Editing a minibinder against a Copia-like protein from Glycine

The target was a retrotransposon Copia-like N-terminal domain-containing protein from Glycine subgenus Soja. Its binding site lay mostly along one helix, where a hydrophobic stripe ran between glutamates.

The target sequence: MDPISIKLGDDNYSIWKAEALGKIKKCNLEKFITMTNLGGKPPVFSEEYKSWEEQDQVLYWWLLDSLHPEFLIQMERCDNALELWMEIEVYFLEKEIEELGEKHKSLIEKHLKLKQRLWRLDEECLEISNENEALEEELVKEHGPESVADILSMKHGTAGSA

The starting minibinder, 66 residues long: MSRDYEGLTFRERLIFRIFDKLEEYTGYDPFAYFPELAERYPALFGGYSPAEERRLRRRYRARRRR

Co-folded model of the target and the binder:
Amino acid sequence: MDPISIKLGDDNYSIWKAEALGKIKKCNLEKFITMTNLGGKPPVFSEEYKSWEEQDQVLYWWLLDSLHPEFLIQMERCDNALELWMEIEVYFLEKEIEELGEKHKSLIEKHLKLKQRLWRLDEECLEISNENEALEEELVKEHGPESVADILSMKHGTAGSA
Amino acid sequence: MSRDYEGLTFRERLIFRIFDKLEEYTGYDPFAYFPELAERYPALFGGYSPAEERRLRRRYRARRRR
């Protein structure tokens, strides 16, 4: 198998995985990293099992050699290619979930700020309504209630601002 | 903890580790995400029949109640 061109780190999983899968496919080794193909695994005491296990160990070490050394401690309990592949998936899936959790927290904070802004706008609307009412009372004192009623019904529509 | 994973297959330990984290961060049933996870991560989540998935759900819920 040709080596993967990069070592797996925290920032290159997508590229590393695409290259790894492509090379695994080219060598017909997909069966070692899929649960759906475990039914093709030969009996443990058969001659076919020895060949199967040899191929699995070749893939296992090939994958291990493609990892940045910091991953080796996390992968020490893996005994075969499938377990190693699953541990790699778990590591990066956990990172994705953690990043999602931080985005969720940020959205909650934004939501609370928007609610506070809406509350302030509601207060401003009430203040404007009170000011309009006071101005209407002042106009009634100067012009009489019938004159003001005529003006307000023609210019502002009925009760639109009240 | 290792005790929390006792009696589980290697695969189940990893699945339940992910599901614990999903439930913690989202508050939703992690099995709602199972079809997407199976598509994106077929080694870990793929190949479960509906009956096998229901059994996995029962095992997960039983473990969480302890």

None of these binders was made or assayed; both the structures and the outcomes were computed.

On the target, the stripe consisted of M86, V90, L93 and I97, bordered by E83, E87, E89, E94, E96 and E98. The binder laid its first helix along it, while its second helix and the following loop covered one side. Each step edited the best design so far, called the template.

The first step, R58A with R65A, left predicted binding about the same, and the template stayed. Both positions sat in the binder's third helix and made no lasting contact with the target as either arginine or alanine. Their charges were probably too remote to matter.

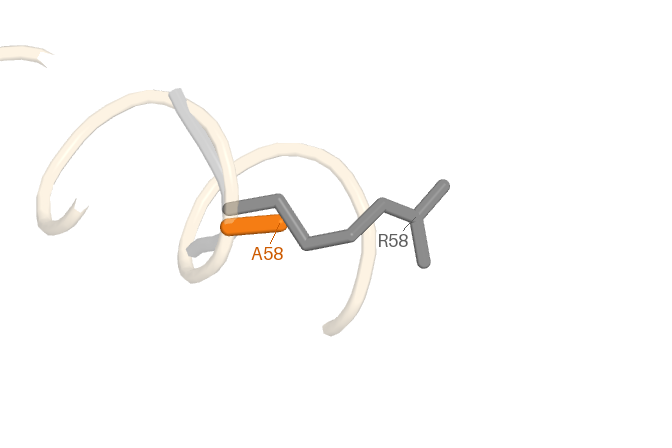
The R58A edit, with no target residue near enough to draw; close-ups show the old side chain in gray, the new in orange and target residues in blue. Only one of the repeated predictions is pictured each time, with dashes for its possible hydrogen bonds; the text follows the consensus of the predictions, so the two can differ.

The second step combined F10D, I18M and L44F. It was far inferior by the score and was dropped. In the template, binder F10 had rested on target E83, M86 and E87, binder I18 on target V90, L93, E94 and I97, and binder L44 on target M86. The edited binder could not be placed reliably, so its contacts were unknown. An aspartate facing glutamates was a plausible liability, but any of the edits could have contributed.

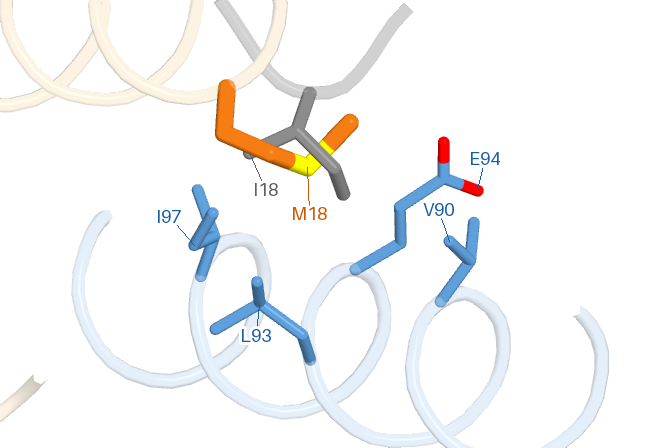
The I18M edit with target V90, L93, E94 and I97.

With I18R and Y41H, the third step, predicted binding was much weaker, and the template was retained. Binder I18 had sat on the middle of the stripe, and loop residue Y41 had lain against target E89 and L93 while hydrogen bonding to E96. Again no trustworthy arrangement emerged. Burying a charge against hydrophobic residues may have been costly, as may the smaller, more polar ring at 41.

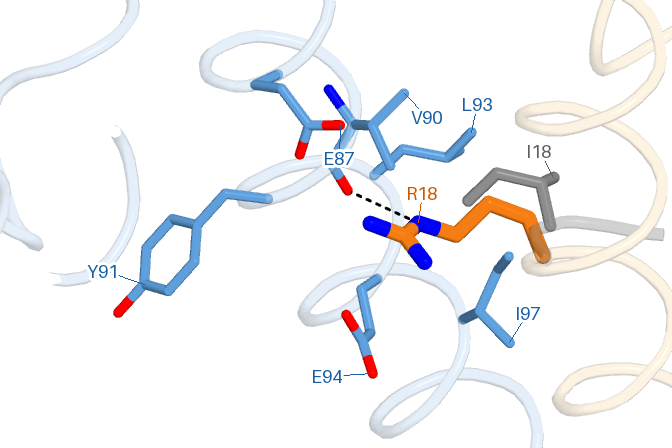
The I18R edit with target residues including V90, L93, E94 and I97.

The fourth step made F10R and Y25K, at opposite ends of the first helix. It was superior by the score and became the template. Binder R10 gave up the phenylalanine's contact with target M86 but formed salt bridges to E83 and E87. It also hydrogen bonded to the backbone of target R77, despite their like charges. Binder K25 kept the tyrosine's contacts with target I97 and G101 and made a salt bridge to E98. Both edits seemed to suit the acidic border, though neither was tried alone.

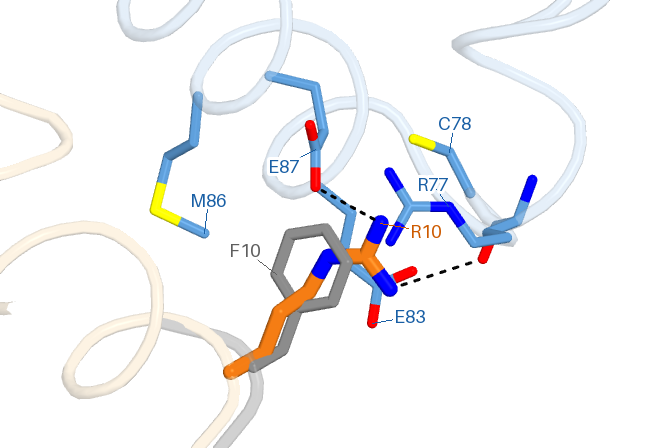
The F10R edit with target R77, C78, E83, M86 and E87.

In the fifth step, R10F, L22I and Y41F scored about level with the template and were not kept. Binder F10 traded the arginine's polar bonds for its original packing, while binder R17 gained a salt bridge to target E87. Isoleucine at 22 touched target I97 as leucine had. Binder F41 still lay against target E89 and L93, but had no hydroxyl for E96. Neither that hydrogen bond nor the arginine at 10 appeared indispensable, although gains and losses may have cancelled.

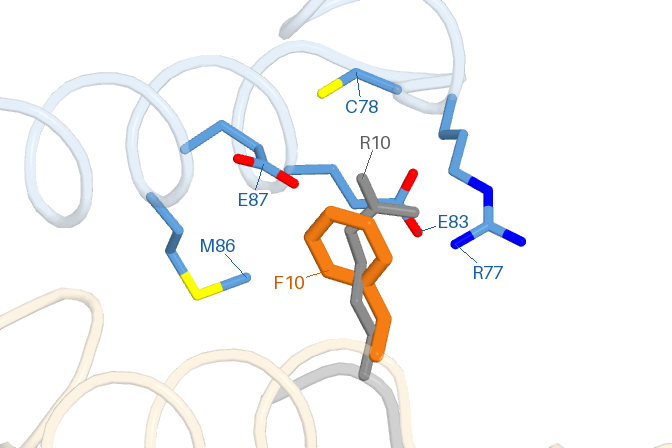
The R10F edit with target R77, C78, E83, M86 and E87.

The sixth step paired R10F and L22I with F45A. Predicted binding was far weaker, so the template stood. Binder F10 met target E83 and M86, and binder I22 met target I97. In the loop, however, alanine no longer reached target L93 as F45 had, and binder R40 lost its hydrogen bond to the backbone of target K17. Since the other two edits had been tolerated in the previous step, the missing ring at 45 was the likeliest cause.

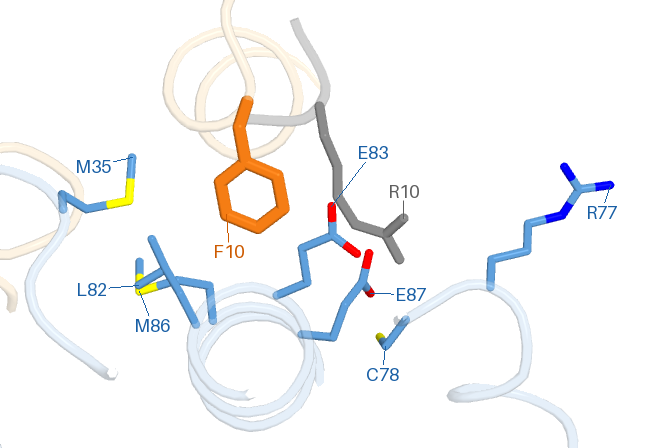
The R10F edit with target residues including M35, E83, M86 and E87.

R10L, I18L and A43P made up the seventh step, which was far inferior by the score and was discarded. Binder L10 touched target L82 and E83 without the arginine's salt bridges, and binder L18 kept target V90, L93 and E94 but lost I97. Alanine at 43 had skimmed several target residues, whereas proline only grazed M35. Binder R11, L37 and R40 also lost contacts. A differently branched side chain or a stiffer loop might have shifted the fit, but the effects could not be separated.

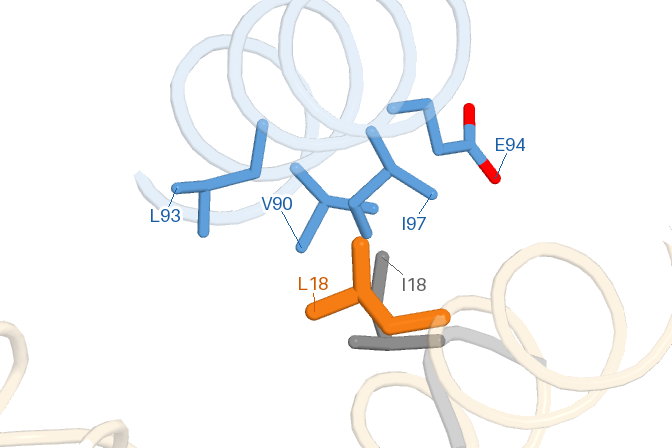
The I18L edit with target V90, L93, E94 and I97.

The eighth step, R10M with L14D, gave weaker predicted binding and was set aside. Methionine at 10 touched target E87 but could form no salt bridge. Binder L14 had covered target M86, E87 and V90; aspartate packed only against V90 and brought a negative charge near E87. Together, the edits probably exchanged attraction for repulsion.

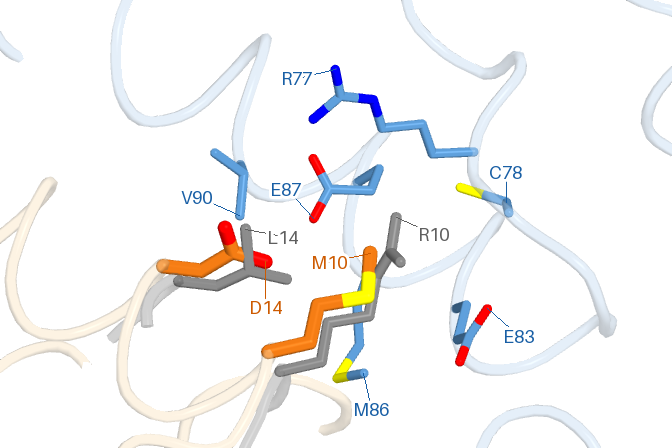
The R10M and L14D edits with target residues including E83, M86, E87 and V90.

The ninth step introduced R11I, R17T and L22F into the first helix. The result was inferior by the score, leaving the template unchanged. Isoleucine at 11 preserved the contacts with target M35 and M86, but threonine at 17 lost the salt bridge to target E94. Binder F22 reached target L100 as well as I97, and new contacts formed with target H104, yet binder I18 and K21 lost some packing. The losses along the helix may have outweighed the gains at its end.

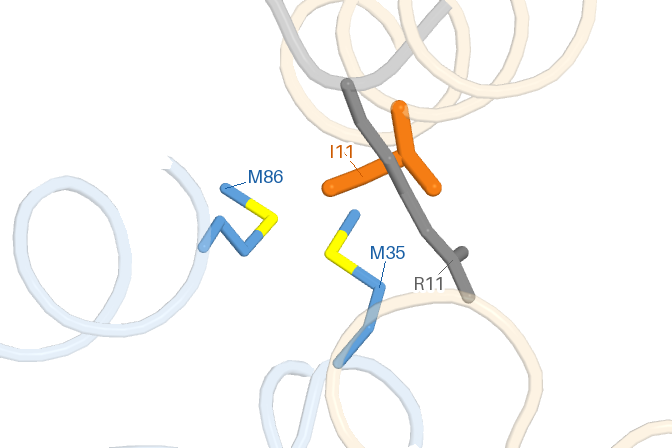
The R11I edit with target M35 and M86.

The tenth step brought S2P, E6Y and L22Y. Predicted binding was stronger, and all three entered the template. Binder positions 2 and 6, in the opening loop, had no stable contact with the target before or after. Binder Y22 extended the leucine's contact with target I97 to L100. Elsewhere, binder A43 gained a backbone hydrogen bond with target E89, and binder L44 reached target V90. The larger ring was a plausible contributor, but it was not isolated, and phenylalanine had made the same contacts in the inferior ninth design.

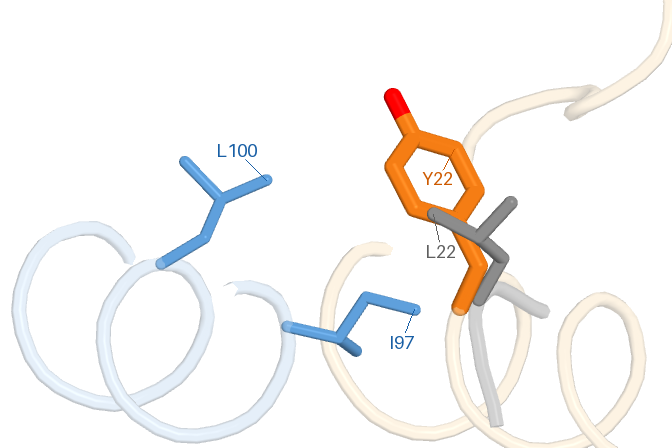
The L22Y edit with target I97 and L100.

A32V, the eleventh step, made no appreciable difference to the score and was not adopted. Neither side chain at this position in the binder's second helix engaged the target consistently, so the added bulk apparently had nothing to act on.

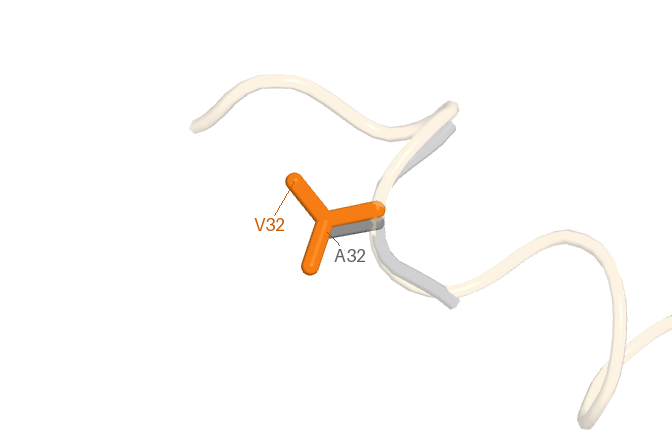
The A32V edit, with no target residue near enough to draw.

The twelfth step was A43Y, which proved superior by the score and was carried forward. The alanine had touched target W85 and made a backbone hydrogen bond with E89. Tyrosine instead lay against target L21, E30, I33 and T34 and hydrogen bonded to E30, while its backbone bonded to that of target M35. Binder R10 and L14 also settled onto M35, although R10 lost its bonds to target R77 and E87. This single edit earned the credit, probably because a long ring with a polar tip could anchor the loop on a patch beside the stripe.

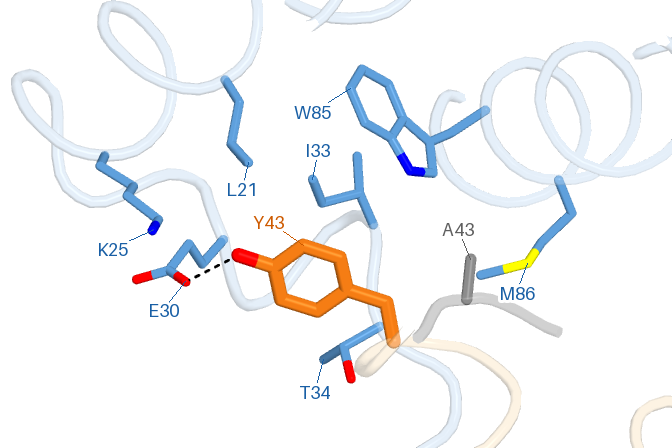
The A43Y edit with target residues including L21, E30, I33, T34 and W85.

In the thirteenth step, G46L made predicted binding much weaker and was rejected. This binder loop glycine had only brushed target T36, and leucine found no regular partner. Binder Y43 lost its backbone bond to target M35, and binder R10 and L14 came away from M35 too. Glycine takes up little room and permits unusual backbone angles, so it may have allowed the loop to seat itself.

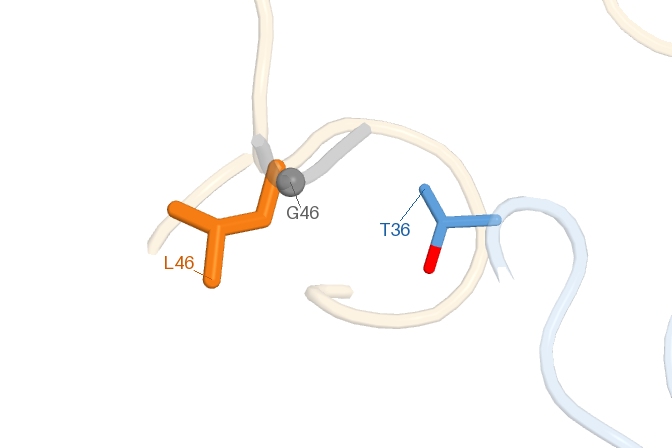
The G46L edit with target T36.

The fourteenth step, L14W, K21N and R40H, was far inferior by the score and was not kept. Tryptophan retained the leucine's contacts with target M35 and M86, added E83 and V90, and hydrogen bonded to E87. Asparagine at 21, however, lost the salt bridge to target E98, and histidine at 40 lost the one to target E96. The lost charge pairs may have dominated, or the bulky ring may have strained the fit.

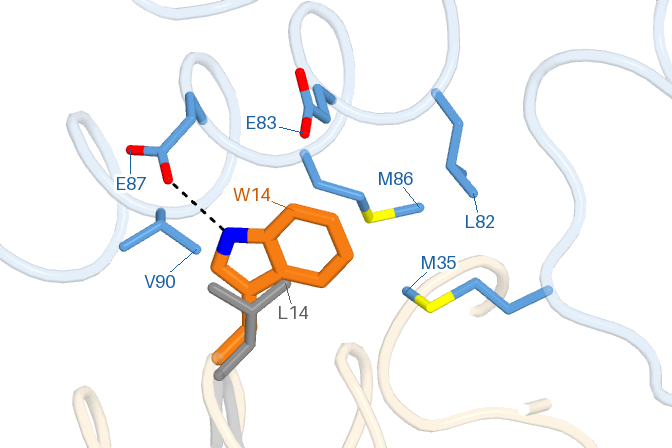
The L14W edit with target residues including M35, E83, M86, E87 and V90.

After L44A, the fifteenth step, predicted binding was far weaker, and the template kept its leucine. That side chain had rested on target M86. Alanine made a backbone hydrogen bond with target E89 instead, while binder R10 and L14 lost target M35 and binder R17 lost target V90. The leucine's hydrophobic bulk seemed to support the fit of both loop and helix.

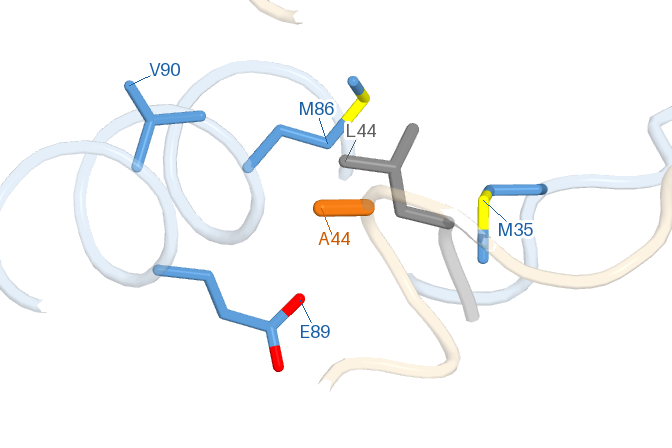
The L44A edit with target M35, M86, E89 and V90.

The sixteenth step, Y43L, came out inferior by the score, so tyrosine stayed. Leucine packed against target T34, M35, L82, W85 and M86, but no longer reached L21, E30 or I33, and the hydrogen bonds to E30 and M35 were gone. Hydrophobic contact alone apparently could not replace the tyrosine's reach and polar tip.

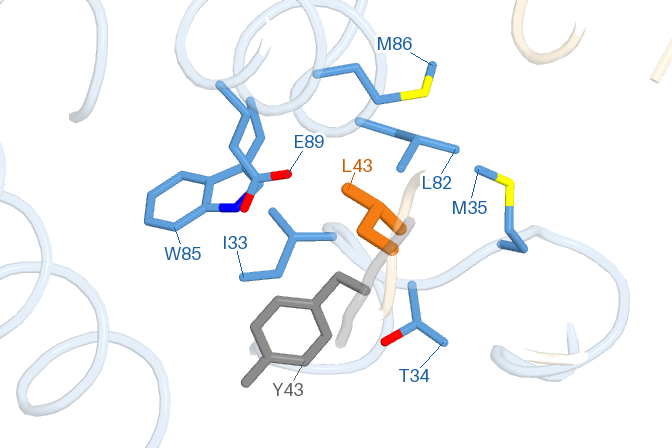
The Y43L edit with target residues including T34, M35, L82, W85 and M86.

The best design overall was the template from the twelfth step. It carried S2P, E6Y, F10R, L22Y, Y25K and A43Y, its interface was modelled with confidence, and its predicted binding was far stronger than at the start.

Its sequence: MPRDYYGLTRRERLIFRIFDKYEEKTGYDPFAYFPELAERYPYLFGGYSPAEERRLRRRYRARRRR

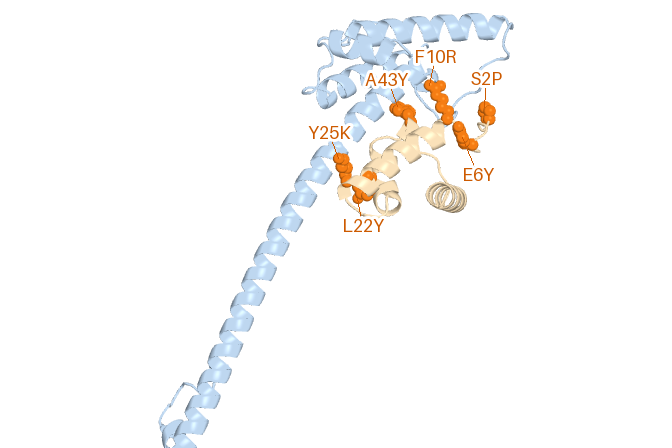
The whole final complex, with the target in pale blue, the binder in pale orange and the side chains that differ from the start as orange spheres.

For this target, the predictions favored hydrophobic cover for the stripe, supplied by binder L14, I18, L37, Y41, L44 and F45, with Y22 extending it to target L100. The evidence was direct for L44 and suggestive for F45, while phenylalanine appeared acceptable at 41. They also favored positive side chains at binder positions 10, 17, 21, 25 and 40, facing the target's glutamates, though that evidence came from combined edits. In the binder's loop, single edits supported tyrosine at 43, bonding to target E30 and M35, and glycine at 46. The changes to avoid, by these predictions, were shrinking the side chains at 44 or 45, adding bulk at 46 and, less certainly, replacing I18, putting acids at 10 or 14, or stripping away the salt bridges along the border.